User: The target is a bacterial YkgJ family cysteine cluster protein.

Target sequence: MKDNNPKSPKTLKNKYKPSKPCSCEVCVGFCKRPSWWTVEEAGLAIESGYAKRMMLEMAPELTFGVLSPAFKGCEGNFALNTFSKNGCNFFKDNLCELHGTGLQPFECRISHHDRPGMGKKCHADIEKDWNTQSGQSLIMKWGNITGLWVRYQIRNF

Starting minibinder: MDPFLEIALRDSKLLAAVVKKIESASPEKREEAKKRIREAIKEIGFENLNEEVRRIAREYFDV

Predicted complex (target, then binder):
Amino acid sequence: MKDNNPKSPKTLKNKYKPSKPCSCEVCVGFCKRPSWWTVEEAGLAIESGYAKRMMLEMAPELTFGVLSPAFKGCEGNFALNTFSKNGCNFFKDNLCELHGTGLQPFECRISHHDRPGMGKKCHADIEKDWNTQSGQSLIMKWGNITGLWVRYQIRNF
Amino acid sequence: MDPFLEIALRDSKLLAAVVKKIESASPEKREEAKKRIREAIKEIGFENLNEEVRRIAREYFDV
């Protein structure tokens, strides 16, 4: 049972304060790798109509996954390494479409040139948020909405 | 069997992405993941995997 994660969304917000917006070369560079939503944020993103612009990344343990904004080419699908250089599909003209919407991923909001390594710490804590029954239930829902499970003929998710 | 293991063993592009994730993991997580994949391959049967998945399995998982 994974529902008693000590790094719940409320605890994460207390531990990690958002950074000020920045468009410097370093901060823009953070958009080249997946930025992870918390489970709550991903749920809100789905409710907001973004399901087909998300991707599913498998954890190395292969027992859970994480939803994030998709690399261009991975929309509604699994994350594939060959698409990682394409960048986030919400990133355009040095701006994130999700900026100021309340749906910018938590990891993105924490990353900043003045806070080196904070994104990695936040990333690990977000992973624990997803490695819960609530997280995996949301992934099940997302795969149904996008048709991913039908495409891979998965009956037991 | 975990659905992610099942999916990864059906699609060589996904399995290749998984290998890269495993290579980046800590040594302990890496060995646990390899063990789990070997066990899943044994359950499915190596001969029942598609050719590309078999190639990756031989190279990275010692099967």
């Amino acid at each position: 049972m994974k529902d008693n994660n000590p790094k719940s969304p409320k605890t994460l917000k207390n531990k990690y304060k958002p950074s000020k917006p920045c468009s410097c070369e370093v901060c823009v560079g953070f958009c080249k790798r997946p930025s992870w939503w918390t489970v709550e944020e991903a749920g809100l993103a789905i409710e907001s109509g973004y399901a087909k612009r998300m991707m599913l990344e498998m954890a190395p343990e292969l027992t859970f996954g994480v939803l994030s904004p998709a690399f261009k080419g991975c929309e509604g699908n699994f994350a594939l390494n060959t698409f990682s250089k394409n960048g986030c599909n919400f990133f355009k003209d040095n701006l994130c479409e999700l900026h100021g919407t309340g749906l910018q991923p938590f990891e993105c909001r924490i990353s900043h040139h003045d806070r080196p390594g904070m994104g990695k710490k936040c990333h690990a804590d977000i992973e624990k948020d997803w490695n819960t029954q609530s997280g995996q239930s949301l992934i099940m829902k997302w795969g149904n909405i996008t048709g991913l499970w039908v495409r891979y003929q998965i009956r037991n998710f | 069997m975990d659905p992610f293991l099942e999916i990864a063993l059906r699609d060589s592009k996904l399995l290749a992405a998984v290998v890269k994730k495993i290579e980046s993991a800590s040594p302990e997580k890496r060995e646990e993941a390899k063990k789990r994949i070997r066990e899943a391959i044994k359950e499915i049967g190596f001969e029942n995997l598609n050719e590309e998945v078999r190639r990756i399995a031989r190279e990275y998982f010692d099967v």

All structures and binding effects here are predictions from scoring modelled interfaces, not measurements.

What does D2E+L5I+A17M do to the binder?

Advisor: This design scores below the start. In the starting binder, D2 grazes target L62 and T63, L5 rests on L62, and A17 lies near A79 and N81. The variant cannot be placed reliably, so its contacts are unknown and no single mutation can be blamed.

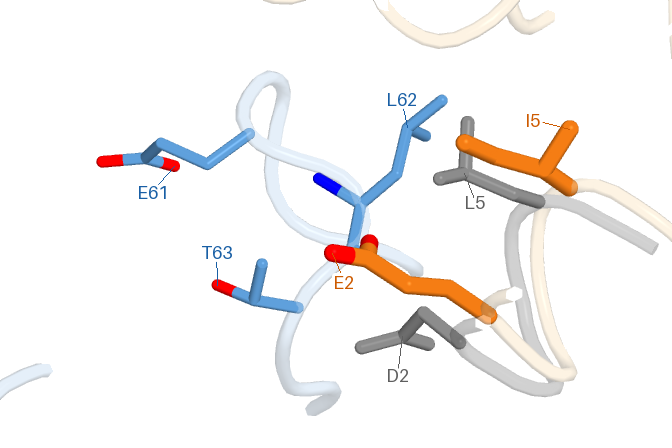
D2E and L5I near target E61, L62 and T63, with old side chains gray, new ones orange and target residues blue. Dashes in these pictures mark polar contacts in a single prediction; the text follows the consensus of the predictions, so the two can differ.

User: What about A17D?

Advisor: It is predicted to boost binding and becomes the working design. Where alanine in helix 2 only brushed the target, aspartate meets target L80 and hydrogen-bonds to the N81 backbone. A carboxylate is a good partner for a backbone NH, which may explain the gain.

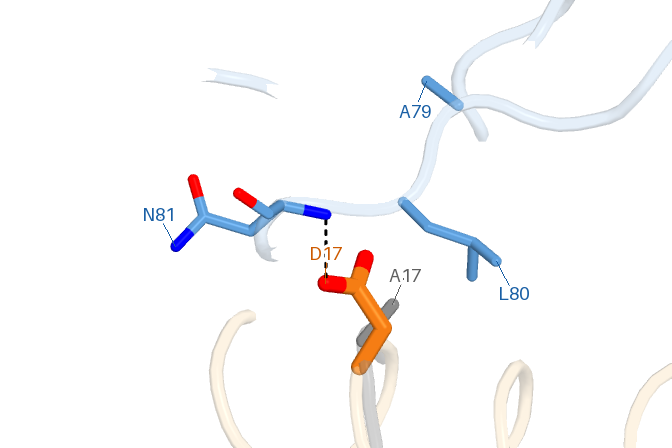
A17D beside target A79, L80 and N81.

User: And I22V?

Advisor: It is predicted to be neutral, so I22 stays. Both side chains only skim target P60 from helix 2, and the missing methyl group seems to matter little.

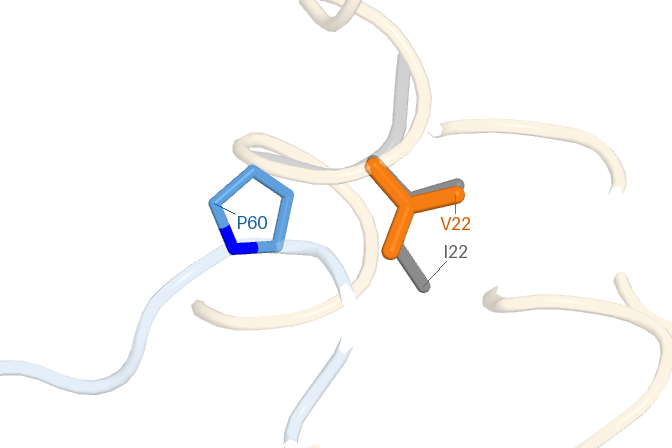
I22V beside target P60.

User: How does L14I fare?

Advisor: It scores below the working design. L14, in helix 2, lies against target M58 and F78. Isoleucine keeps F78 but trades M58 for Y152, while binder F4 loses target L62. Branching closer to the backbone may fit less well in this setting.

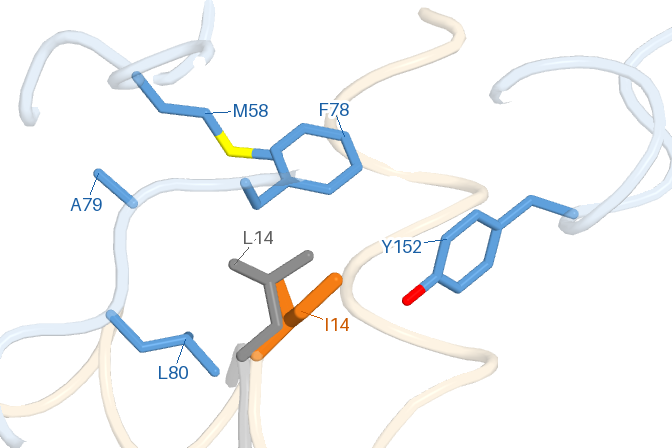
L14I among target M58, F78, A79, L80 and Y152.

User: What about L14F at the same position?

Advisor: The model makes it less likely to bind. Phenylalanine touches target M58 and F78 just as leucine does, but binder K29 loses its salt bridge to target E61. The ring may nudge the binder out of place, though other contacts form and the cause is uncertain.

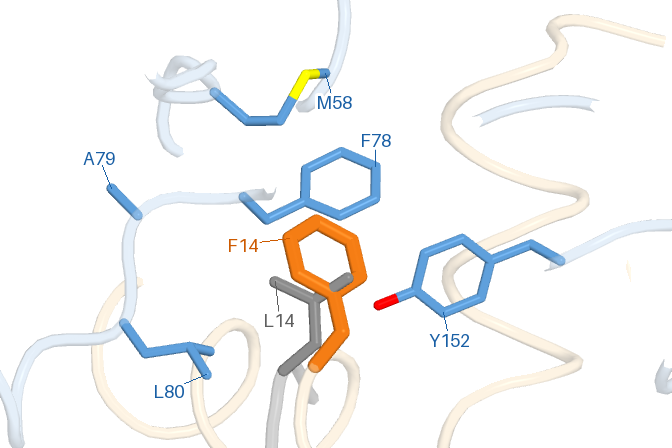
L14F among target M58, F78, A79, L80 and Y152.

User: What happens with R36Y?

Advisor: Predicted binding is much weaker. R36, in helix 3, hydrogen-bonds to the backbone of target E61, whereas tyrosine leans on L62 and T63 without that bond. A flexible, positive side chain probably suits this acidic loop better than a rigid ring.

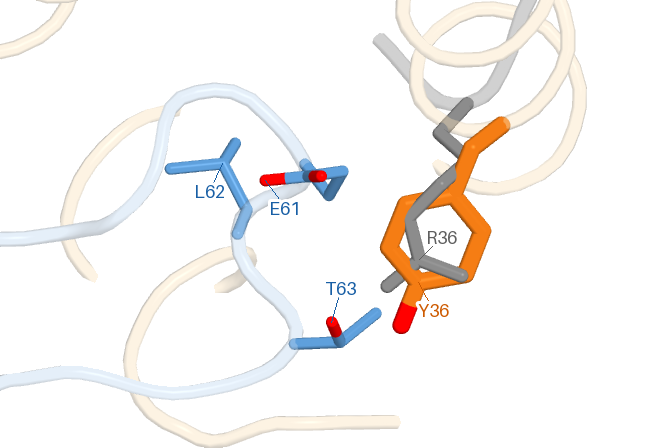
R36Y beside target E61, L62 and T63.

User: And D11F?

Advisor: It is predicted to be strongly deleterious. D11, in the loop after helix 1, touches target Y152 and hydrogen-bonds to it. The variant has no dependable placement, but phenylalanine cannot make that bond and adds considerable bulk, either of which could matter.

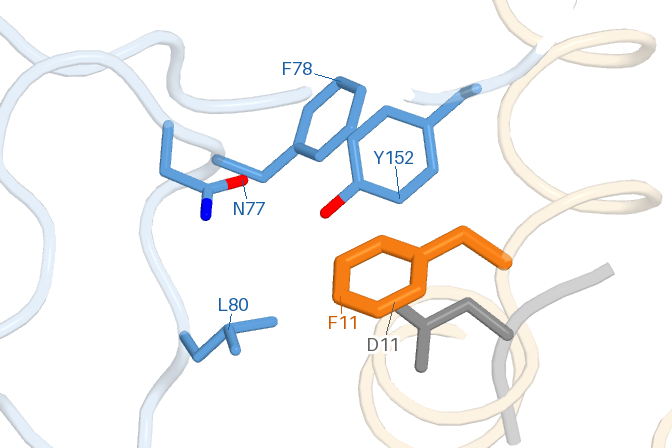
D11F near target N77, F78, L80 and Y152.

User: What does F4V do?

Advisor: It scores far below the working design. From helix 1, F4 spreads over target L56, M58, L62, T63, F64 and F78. Valine gains W149 but loses L62, T63 and F64, and binder L5 also leaves L62. Valine is probably too short to fill this largely hydrophobic site.

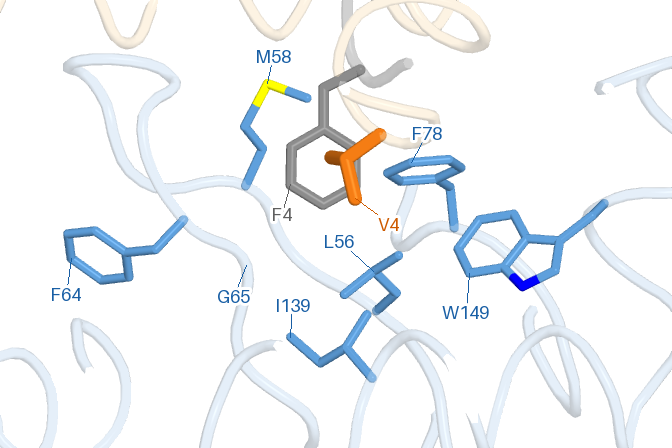
F4V among target L56, M58, F64, G65, F78, I139 and W149.

User: How about E6L+L14W+V18Y?

Advisor: Together they are predicted to diminish binding. Position 6 loses target I154. W14 adds target L62 and L80, and Y18 hydrogen-bonds to the P60 backbone. However, the binder shifts, and its F4 leaves target L62 and T63. The larger rings may displace it, but the individual effects cannot be separated.

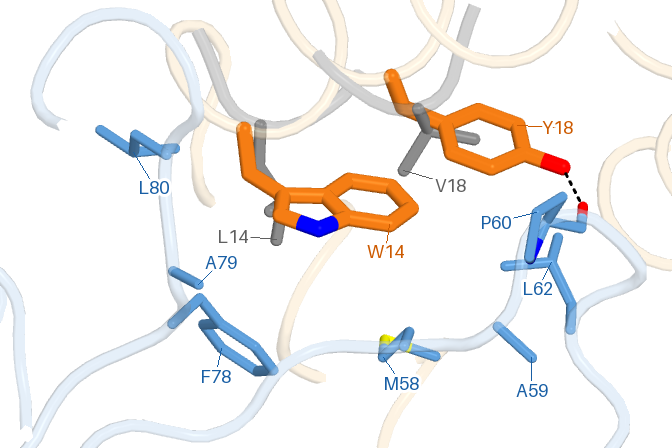
L14W and V18Y near target M58, A59, P60, L62, F78, A79 and L80.

User: What about I7N?

Advisor: It is far less likely to bind, by the model. I7, in helix 1, nestles among target F78, W149, Y152 and I154. The variant's position is uncertain, but burying a polar amide among these aromatic and aliphatic groups is probably costly.

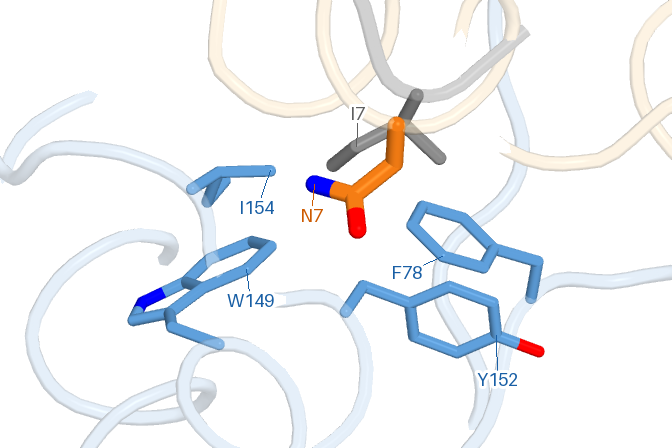
I7N among target F78, W149, Y152 and I154.

User: And F4R?

Advisor: It is predicted to bind more tightly, and R4 joins D17 in the working design. Arginine keeps target L56, M58 and F78, exchanges L62, T63 and F64 for M140 and W149, and hydrogen-bonds to Q136. Its long stem can plausibly cover hydrophobic surface that valine cannot, while its tip reaches a polar partner. Binder P3 also gains target M140, W149 and I154, although K29 and R36 lose their polar bonds to target E61.

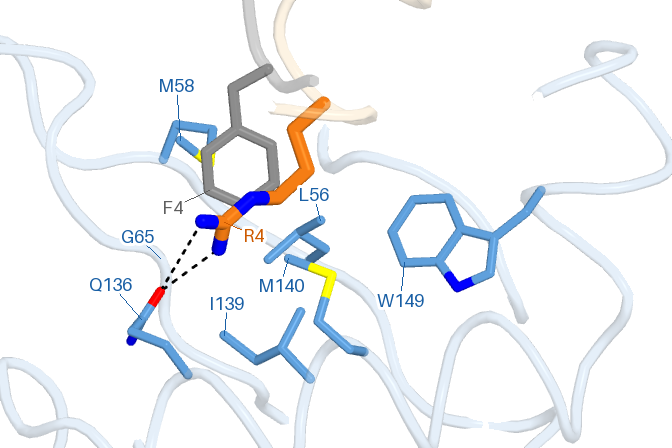
F4R among target L56, M58, G65, Q136, I139, M140 and W149.

User: What does I7V+V18Q+A57L give?

Advisor: A design that scores far below the working one, with no trustworthy placement. The mutations shrink position 7 in the target's aromatic cluster, put a polar group where V18 met target L62, and enlarge a helix 4 residue that had no lasting target contact. Which matters most is unresolved.

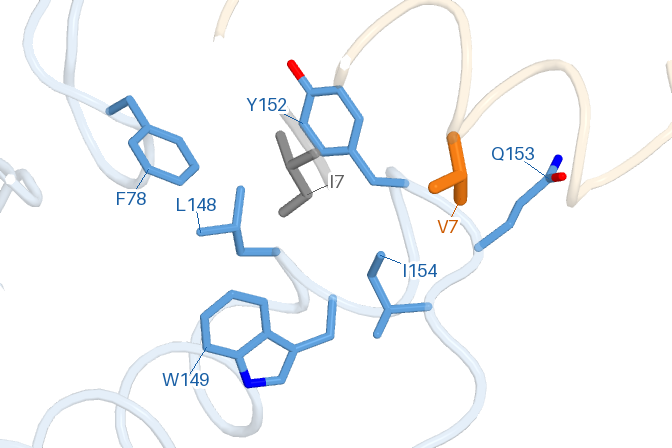
I7V, overlaid on the earlier design's pose, near target F78, L148, W149, Y152, Q153 and I154.

User: And R4L+L14I+E32D?

Advisor: This set is predicted to be deleterious. L4 keeps much of arginine's hydrophobic contact but loses target M140 and the Q136 hydrogen bond. I14 still meets target F78, while the shorter D32 in helix 3 lets go of target E61. Lost reach at position 4 is a plausible cause, though it is not isolated.

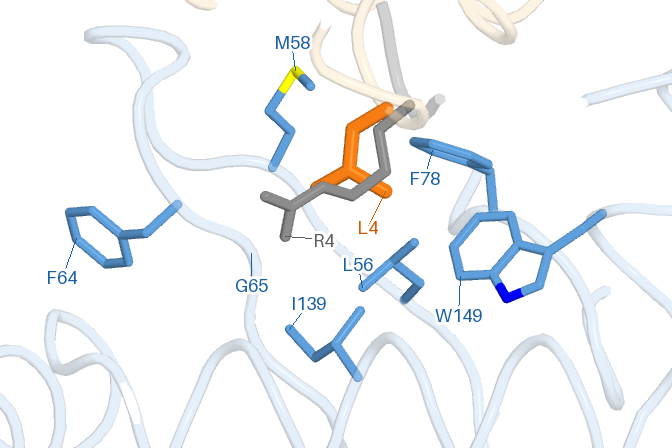
R4L among target L56, M58, F64, G65, F78, I139 and W149.

User: What about L14M+D17N+A33V+R36K?

Advisor: The design is predicted to bind much more weakly. Beforehand, binder L14 touches target F78, D17 bonds to the N81 backbone, and A33 and R36 line the E61 to T63 loop. The model cannot settle on a pose for the variant, so the loss cannot be traced to any one of these.

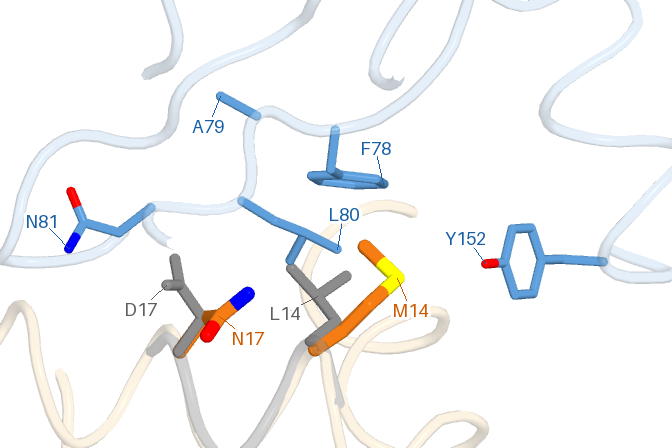
L14M and D17N, overlaid on the earlier design's pose, near target F78, A79, L80, N81 and Y152.

User: How does E6M do?

Advisor: It scores far below the working design. Glutamate and methionine both touch target I154 from helix 1, so the contacts do not explain the drop. The negative charge may matter.

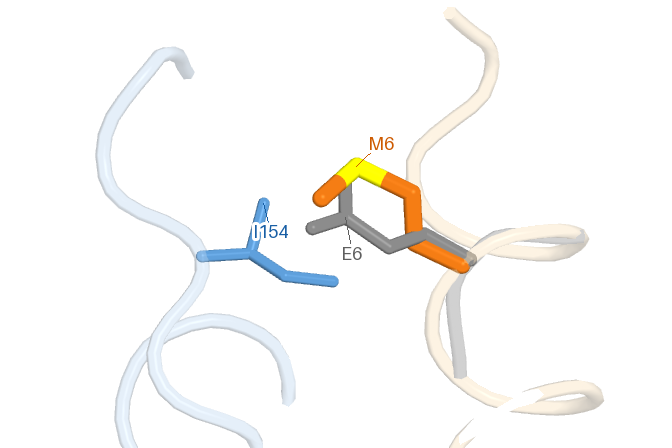
E6M beside target I154.

User: And D17S?

Advisor: It is predicted to diminish binding sharply. Serine keeps both target L80 and the N81 backbone bond, though binder R10 loses its bond to the target Q153 backbone. Since aspartate outscores both alanine and serine, its charge or geometry may count for more than simply having a hydrogen bond.

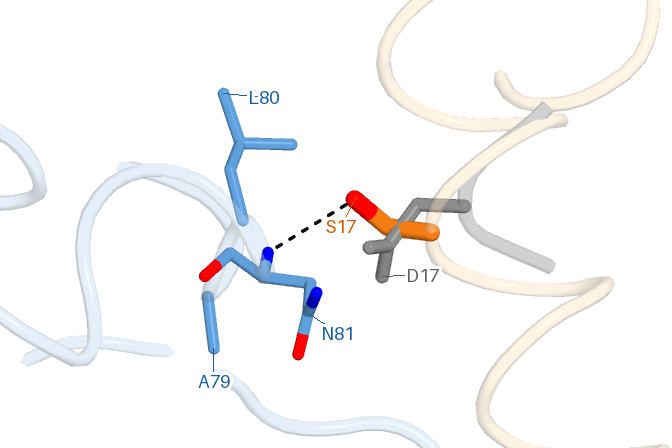
D17S beside target A79, L80 and N81.

User: What happens with K13E+I22T+E23M?

Advisor: The combination is predicted to be beneficial, and all three enter the working design. In helix 2, E13 settles against target L80, which lysine only grazed. T22 hydrogen-bonds to the target P60 backbone, something neither isoleucine nor valine can do with its side chain. Position 23 stays clear of the target. Either new contact could help, but neither is tested alone.

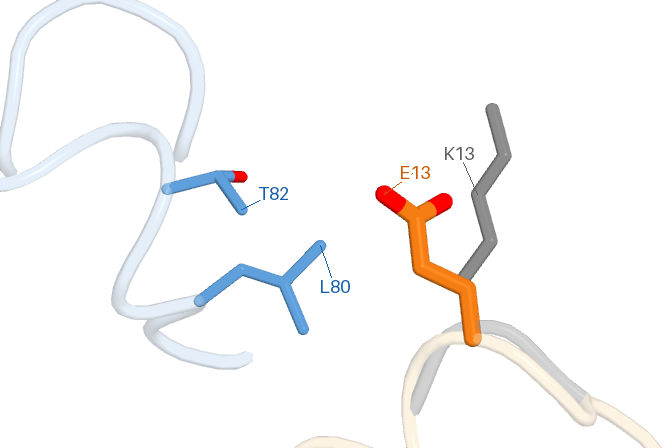
K13E near target L80 and T82.

User: What about P3E?

Advisor: By the model, it is much less likely to bind. P3, at the start of helix 1, tucks against target M140, W149 and I154. No reliable pose emerges for the variant, but a charged side chain probably suits that greasy patch poorly, and proline's rigidity is lost too.

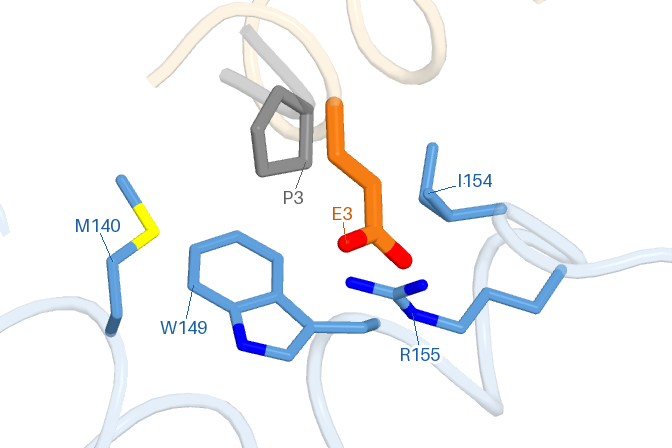
P3E, overlaid on the earlier design's pose, near target M140, W149, I154 and R155.

User: And I7V+A8L+L14I+E32R?

Advisor: This scores above the working design, and all four are kept. V7 holds target F78, W149 and Y152 but gives up I154. L8 reaches target L62 and F78, where alanine made no lasting contact. I14 keeps target F78 and L80. R32 loses T63 but stays against target E61, now with a complementary charge.

L14I alone scored lower on an earlier design, and I7V belonged to a set that scored far lower. Their effects may depend on their neighbors, or the added bulk of L8 and charge of R32 may outweigh them.

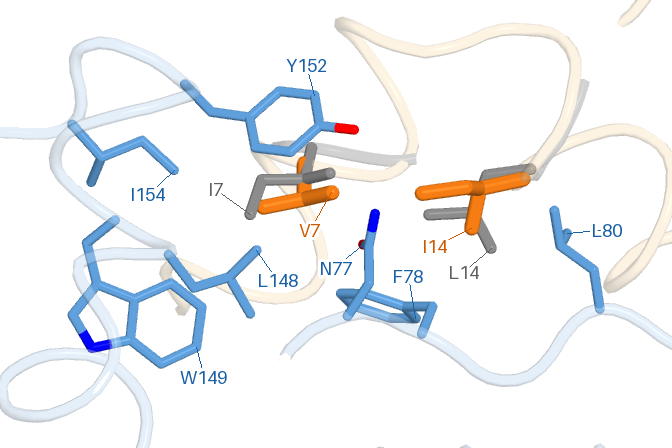
I7V and L14I among target N77, F78, L80, L148, W149, Y152 and I154.

User: Which design is best overall?

Advisor: That last one, which scores far above the start and has a confidently predicted interface. It carries F4R+I7V+A8L+K13E+L14I+D17 from the successive designs, where D17 comes from A17D, along with I22T+E23M+E32R.

Final sequence: MDPRLEVLLRDSEILADVVKKTMSASPEKRERAKKRIREAIKEIGFENLNEEVRRIAREYFDV

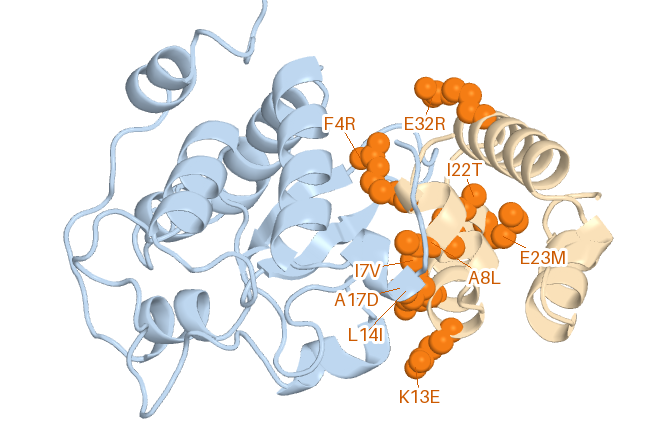
The final complex, with the target pale blue, the binder pale orange and side chains that differ from the start as orange spheres.

User: What does this target want from a binder?

Advisor: The predictions favor hydrophobic contact edged with specific polar bonds. Binder P3 covers target M140, W149 and I154, and aliphatic residues at 7, 8 and 14 gather around target F78. Position 4 does best with arginine, long enough to cross the hydrophobic surface and bond to target Q136.

Around that center, the model favors binder E6 beside target I154, D11 bonded to Y152, and D17 at the N81 backbone. At the target's P60 to T63 loop, the best design uses T22 for a backbone bond, L5 and V18 against L62, and arginines at 32 and 36, though of these only R36 is tested alone.

The predictions argue against glutamate at binder position 3, valine at 4, asparagine at 7, and aromatic rings at 11, 14 or 36. They also disfavor giving up the acids at 6 and 17, even for replacements that appear to keep the same contacts.